The target is an esterase.

Target sequence: MTVHLVYLHGFLSSPFSLKAQDTAVWMAEQRLADYFHCPQLPMDPLAACAALEGAIERLHGEPFCLIGSSLGGYFATWAAEEYGSRAILINPAVRPYALLKHHLGPQRNYQTGEYHVIDASFAPALKSLEREVSDPRRYWLLAQTGDEVLDYREAVDKYAGCRQTVIDGGDHGFRNYPEWLPAIWDFAQGQA

Starting minibinder sequence: NREEFVKKYDRVMEETKRYLREEEGTNEVTLSGFAEFLFNVKGWDPEKLEVYLILFFQLYDPNQ

Modelled complex:
């Protein structure tokens, strides 16, 4: 049975991110457009999980694999542990609650118009979603050491024992991402 | 390298502060104000914008 791809975008991003669109285009070229899903994740961490749960429920029990970029990687690990699915992590955030503590107050998602007040509950809510790797066979970490905003070594440490592709150089956007789509698809199908 | 990119961020933040002061009459930089400036005024694509938003969360001190 063909495994669906569920792509999880980063904070204040949208399904219109370049990597999400590159994935959608590649899937359409394979005549697999119906197997690609990219839900819009709200800024609120618990609402983001609810949106992700809704997207998974609409698959009606069909198998799926997460792809998560940046903060989306944090949520991908959460979902992989909650549902027992595979996840592919692209320059993922590991401890985002440690990075997001400074900026409380009203925020608008610039791309969607979503309004959300980030208050003192935001970092604890985000931390409550932290999951440890229970089965290293679920995960494939793709990281570039040139990531200018996230320390790739945190991801290497968290996903120790999982499949890892750590590329010297590159950037946070994951340079040359589309080259990886065939291998990503194979991993998602369980073919490694 | 991160250090060089932080210097780029600092320049962008100073541009943002000047824009907000001159065009909106405020010295306050919010995440939304920063994102709107970069996207609407500077015309940045979402991927480049994401990097600077993460740096904003890491570096910006609203008490400055």
């Amino acid at each position: 049975m063909t495994v669906h791809l569920v792509y999880l975008h980063g904070f204040l991003s949208s399904p219109f991110s370049l990597k999400a669109q590159d994935t959608a285009v590649w899937m359409a070229e394979q005549r697999l457009a119906d197997y690609f899903h990219c839900p819009q994740l709200p800024m609120d961490p618990l609402a983001a999980c609810a949106a992700l749960e809704g997207a998974i429920e609409r698959l009606h029990g069909e198998p799926f694999c997460l792809i998560g970029s940046s903060l989306g990687g944090y949520f991908a690990t959460w979902a992989a542990e909650e549902y027992g699915s595979r996840a592919i992590l692209i320059n993922p955030a590991v401890r985002p609650y440690a990075l997001l503590k400074h900026h409380l107050g009203p925020q608008r998602n610039y791309q969607t118009g979503e309004y959300h007040v980030i208050d003192a509950s935001f970092a604890p809510a985000l931390k409550s979603l932290e999951r440890e790797v229970s089965d290293p066979r679920r995960y494939w970490l793709l990281a570039q050491t040139g990531d200018e905003v996230l320390d790739y070594r945190e991801a290497v440490d968290k996903y120790a024992g999982c499949r890892q592709t750590v590329i010297d150089g590159g950037d946070h956007g994951f340079r040359n991402y589309p080259e990886w789509l065939p291998a990503i698809w194979d991993f998602a199908q369980g073919q490694a | 390298n991160r250090e060089e990119f932080v210097k780029k961020y600092d320049r962008v933040m100073e541009e943002t502060k000047r824009y907000l002061r001159e065009e909106e009459g405020t010295n306050e930089v919010t995440l939304s104000g920063f994102a709107e400036f970069l996207f609407n005024v500077k015309g940045w694509d979402p991927e480049k914008l994401e990097v600077y938003l993460i740096l904003f969360f890491q570096l910006y001190d609203p008490n400055q």

All structures and effects described here were computed by comparing predicted complexes, and none was measured.

## Mutant 1: E47D

The prediction for E47D was probably no real difference in affinity from the starting design, which served as the first reference. In helix 3 of the binder, Glu47 had rested against the target's Leu18 and Gly173 and formed a salt bridge with its Lys19. The shorter aspartate kept the negative charge but touched only Leu18, suggesting that the salt bridge contributed little. The change was not kept.

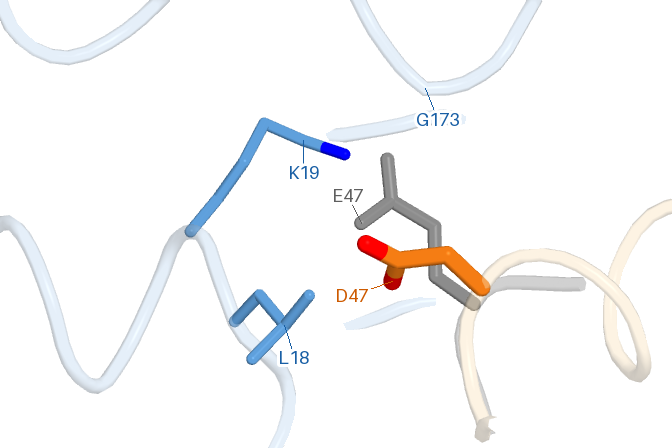
E47D is shown with the old side chain in gray, the new one in orange, and target residues Leu18, Lys19 and Gly173 in blue. Dashes in these pictures mark polar contacts in a single prediction; only those that persist from model to model count as bonds in the text.

## Mutant 2: E47R

Against the target, the E47R mutant was predicted to perform far worse than the reference. It could not be placed reliably on the esterase, so its contacts were unknown. One plausible cause was the charge reversal, which put a long, positive side chain where glutamate had paired with the target's positive Lys19. Glu47 stayed.

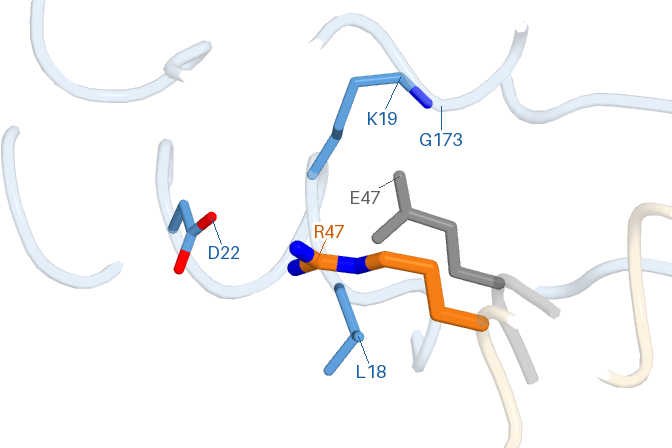
E47R is shown with target residues Leu18, Lys19, Asp22 and Gly173.

## Mutant 3: F5T

The F5T mutant showed improved predicted binding. Phe5, in the binder's helix 1, had leaned on the target's Glu148, and threonine did the same. Binder Arg2 now also packed against Glu148, while farther away binder Phe56 moved from the target's His103 to Leu104, binder Phe57 reached target Phe122, and binder Phe39 left target Tyr110. A small polar residue may have suited the acidic neighbor better than an aromatic ring, although the wider rearrangement could also have contributed. This mutant became the reference.

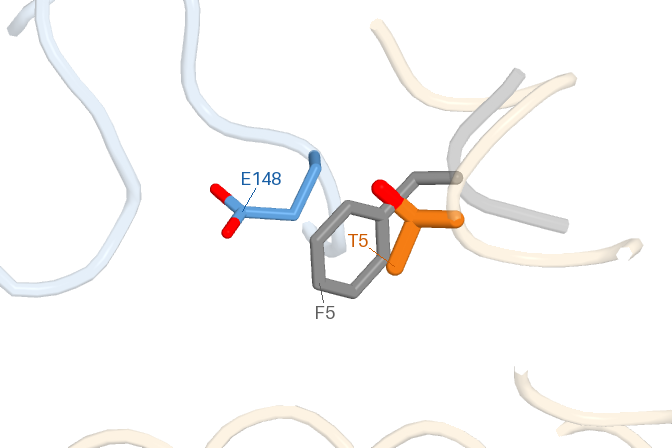
F5T is shown with target residue Glu148.

## Mutant 4: L55V

The L55V mutant was expected to bind much more weakly than the new reference. Leu55 in binder helix 3 had made hydrophobic contact with the target's Val149, and with valine no dependable model of the complex emerged. Valine is shorter, branches close to the backbone and is less favorable in helices, so either reach or helix stability may have suffered. Leu55 was retained.

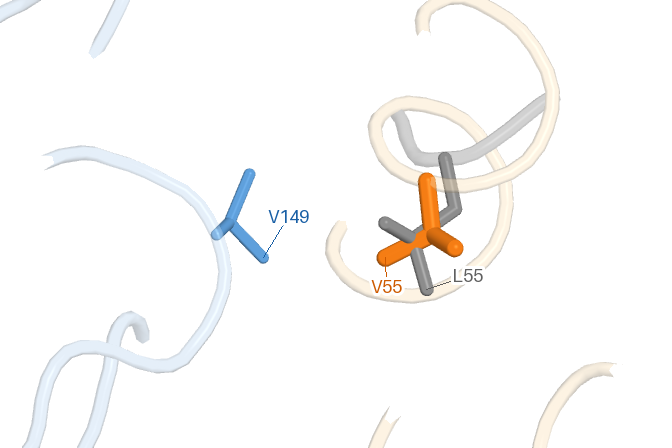
L55V is shown with target residue Val149.

## Mutant 5: E47K

For E47K, the computed outcome was a probable loss in affinity. In the current reference, binder Glu47 lay against the target's Leu18, whereas lysine gave up that contact and only grazed the target's Asp171. Together with the arginine result, this suggested that a positive charge was unwelcome here, perhaps because of the target's Lys19. The change was dropped.

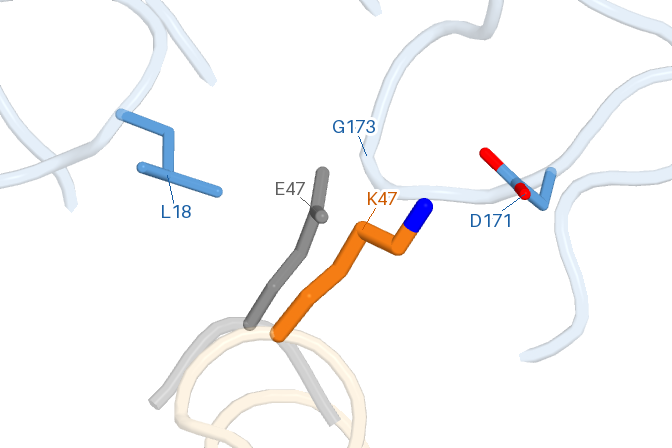
E47K is shown with target residues Leu18, Asp171 and Gly173.

## Mutant 6: Y60S

The Y60S mutant performed on par with the reference in the predictions. Tyr60, in the loop after binder helix 3, had only brushed the target's His102 and Leu104, and serine made similarly faint contact with His103. Elsewhere, binder Glu50 gained hydrogen bonds to the target's Ser70 and His172, while some packing was lost, including that of binder Phe56 on target Leu104. The tyrosine ring appeared dispensable, but removing it brought no advantage and the reference stood.

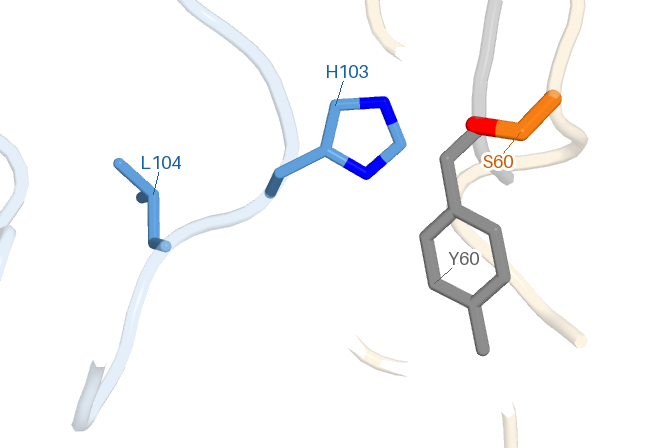
Y60S is shown with target residues His103 and Leu104.

## Mutant 7: R2N

The R2N mutant showed reduced binding in the model. Arg2, in binder helix 1, had lain along the target's Glu148 and hydrogen-bonded to its backbone, while asparagine made no lasting contact with the target. Asparagine can also donate hydrogen bonds, but it was probably too short to span this gap. Arg2 was kept.

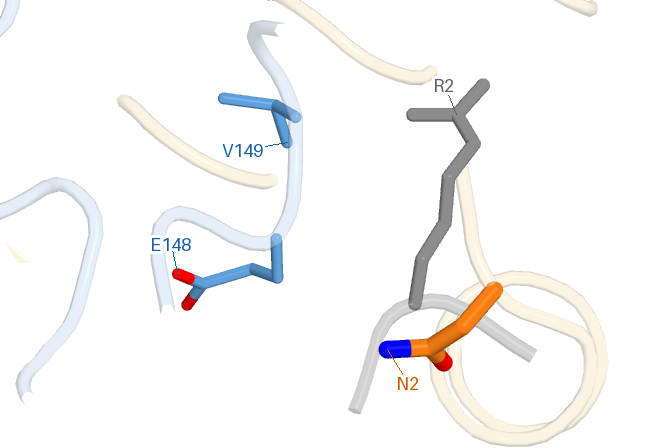
R2N is shown with target residues Glu148 and Val149.

## Mutant 8: F56V

The F56V mutant was predicted to bind far worse. Phe56 in binder helix 3 had rested on the target's Leu104, and the valine version gave no trustworthy bound arrangement. A small, branched side chain may have been unable to fill the space of the ring, either at the interface or within the binder itself. The reference was unchanged.

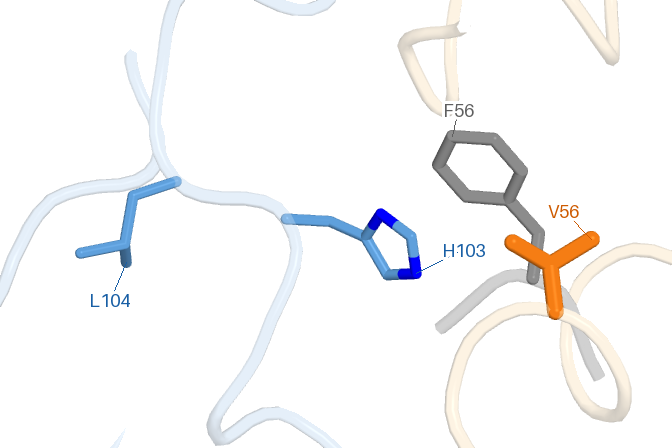
F56V is shown with target residues His103 and Leu104.

## Mutant 9: Q58L

Q58L probably made no real difference to computed affinity. Gln58, in binder helix 3, had donated a hydrogen bond to the backbone of the target's Val149. Leucine cannot make that bond and instead packed against the target's Leu99, while binder Leu55 lost its contact with Val149. The new hydrophobic contact may have roughly offset these losses, and the change was not carried forward.

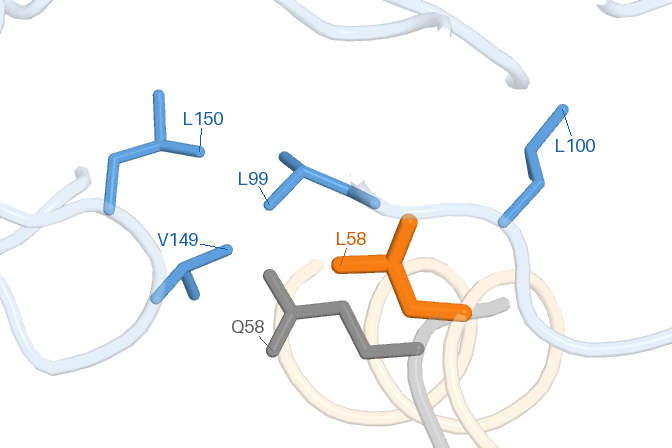
Q58L is shown with target residues Leu99, Leu100, Val149 and Leu150.

## Mutant 10: V51E

Against the target, the modelled V51E mutant performed worse than the reference. Val51 in binder helix 3 had sat against the target's Glu148 and Val149. Glutamate still touched Val149, reached the target's His172 and hydrogen-bonded to the backbone of its Gly173, but it also brought a negative charge close to the target's Glu148 and Asp171. Repulsion from these acidic residues probably outweighed the added bond. Val51 stayed.

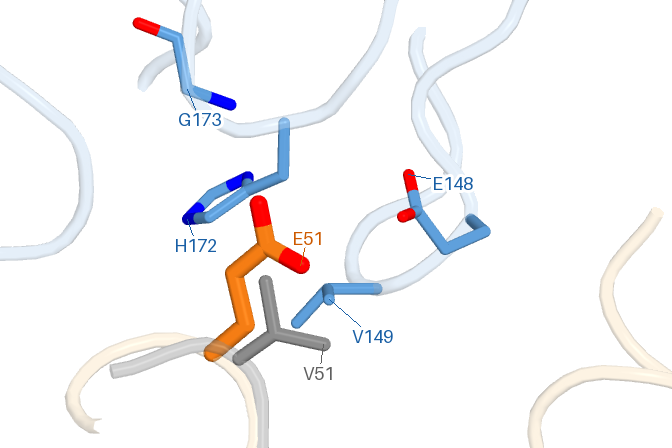
V51E is shown with target residues Glu148, Val149, His172 and Gly173.

## Mutant 11: Y60L

The Y60L mutant showed essentially unchanged predicted binding. Where binder Tyr60 had skimmed the target's His102 and Leu104, leucine found no consistent partner, and contacts elsewhere shifted in both directions. Since a small polar residue and a hydrophobic one had both been tolerated, this loop position seemed to matter little to the interface. Tyr60 remained in the reference.

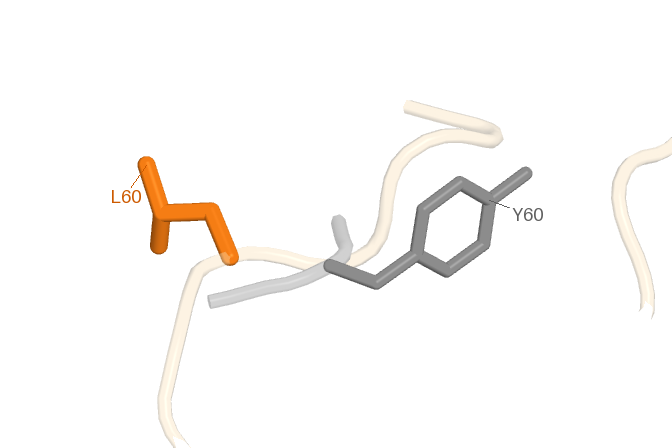
Y60L is shown with the old binder laid onto the new pose and no target residue close enough to be drawn.

## Mutant 12: E47N

The E47N mutant was expected to bind about as well as the reference. Asparagine lay against the target's Leu18, just as binder Glu47 had. A negative charge therefore seemed unnecessary at this position: acidic and neutral replacements were tolerated, and only the positive ones did harm. The change was not adopted.

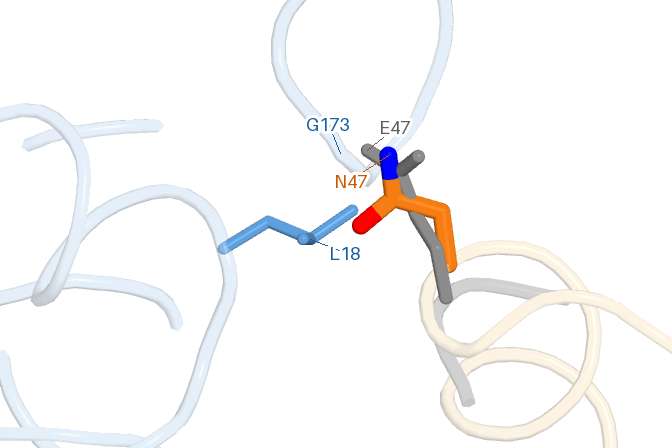
E47N is shown with target residues Leu18 and Gly173.

## Mutant 13: F56N

The prediction for F56N was a large loss in affinity. The change removed the binder ring that had packed against the target's Leu104, and the resulting complex was too uncertain for its contacts to be read. Polar asparagine and hydrophobic valine had both fared badly, which pointed to a need for bulk or aromatic shape, although both are also poorer helix formers. Phe56 was retained.

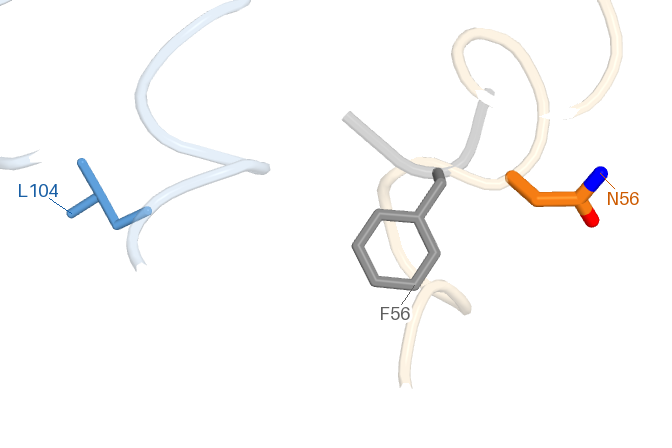
F56N is shown with target residue Leu104.

## Mutant 14: S32Q

The S32Q mutant fell below the reference in predicted performance. Ser32, in binder helix 2, had fitted against the target's Arg108, whereas the longer glutamine lay on the target's Pro106. Its binder neighbor Leu31 lost both its packing on target Leu12 and its backbone hydrogen bond to target Gln107. Despite some new contacts elsewhere, the larger side chain may have kept this part of the helix from seating closely. Ser32 stayed.

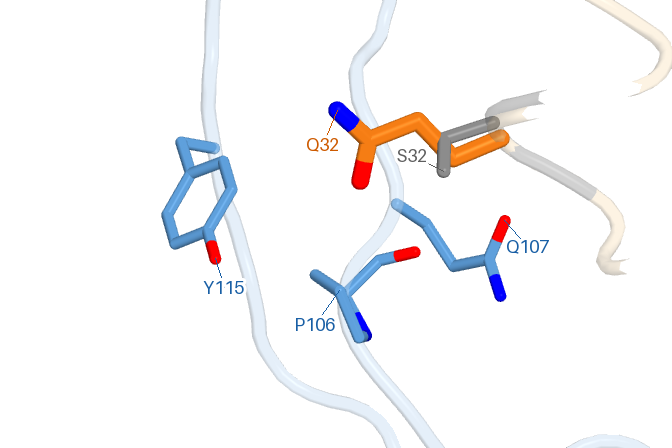
S32Q is shown with target residues Pro106, Gln107 and Tyr115, with the old binder laid onto the new pose.

## Mutant 15: L49I

The L49I mutant showed stronger computed binding. At this position in binder helix 3, leucine and isoleucine both packed against the target's Tyr110, so that contact alone did not explain the gain. Binder Ser32 gained backbone and side-chain hydrogen bonds with target Gln107, and binder Phe39 returned to Tyr110 as binder Leu53 left it. Contacts with the target's Phe122 and His102 were lost. The different branching may have let helix 2 settle more favorably. This mutant, carrying F5T+L49I, became the reference.

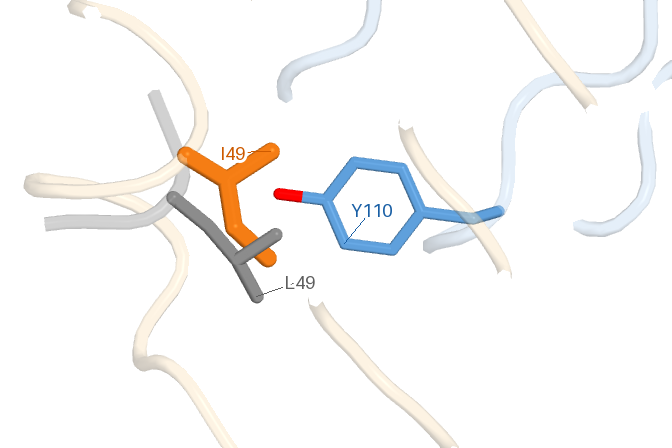
L49I is shown with target residue Tyr110.

## Mutant 16: F57L

The F57L mutant was predicted to bind better than that reference. Phe57 in binder helix 3 had touched the target's Phe11 and Leu100, and leucine kept only the contact with Leu100. The contacts did not account for the improvement, though a smaller hydrophobic residue that favors helices may have fitted with less strain. The change was kept.

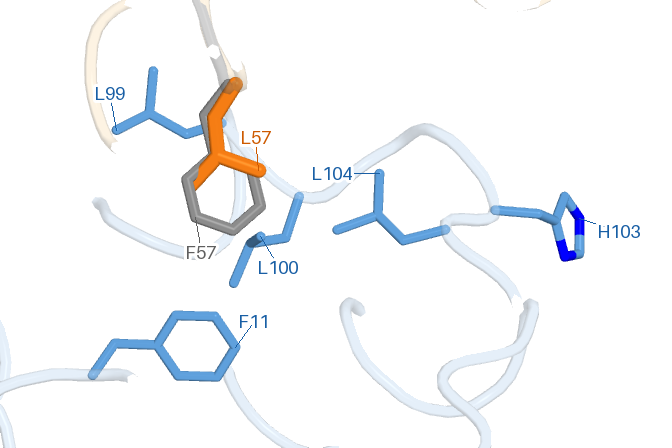
F57L is shown with target residues Phe11, Leu99, Leu100, His103 and Leu104.

## The resulting design

The best design carried F5T+L49I+F57L. Its interface was modelled with confidence, and its predicted binding was far better than that of the starting design.

Final sequence: NREETVKKYDRVMEETKRYLREEEGTNEVTLSGFAEFLFNVKGWDPEKIEVYLILFLQLYDPNQ

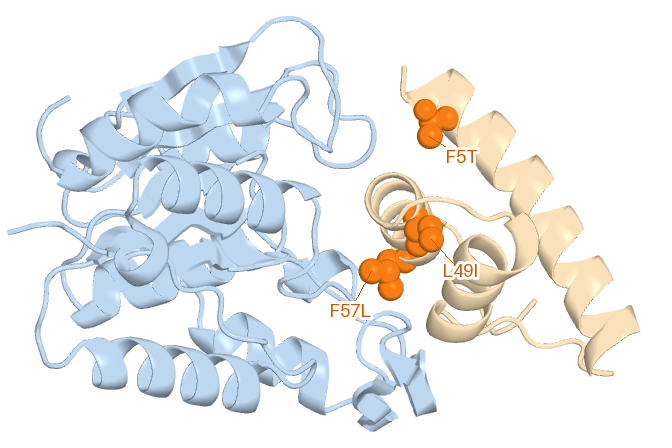
The whole final complex is shown with the target in pale blue, the binder in pale orange, and the side chains changed by F5T+L49I+F57L as orange spheres.

## What this target wants from a binder

The predictions favored a largely hydrophobic face on binder helix 3, with Ile49 on the target's Tyr110, Leu53 on its Leu12, Ile54 and Leu55 on its Val149, and Leu57 on its Leu100. Isoleucine was preferred to leucine at position 49, leucine to valine at 55, and leucine to phenylalanine at 57. Binder Glu50 added hydrogen bonds to the target's Ser70 and His172. Position 56 favored phenylalanine over both smaller replacements, although it had no clear target contact in the final model and may have served partly to support the binder's fold.

On binder helix 2, the predictions favored a small serine at position 32, close against the target's Gln107 and Arg108. Around it, binder Leu31 packed against target Phe11 and Leu12, binder Ala35 and Phe39 met target Tyr110, and binder Glu36 formed a salt bridge with target Arg108, though these positions were not varied. On helix 1, a long arginine at position 2 and a small polar threonine at 5 suited the target's Glu148.

Binder positions 58 and 60 tolerated the replacements tried, and position 47 accepted acidic or neutral polar residues. The predictions argued against a positive charge at 47, a negative charge at 51, a longer side chain at 32, and shorter ones at 2, 55 and 56.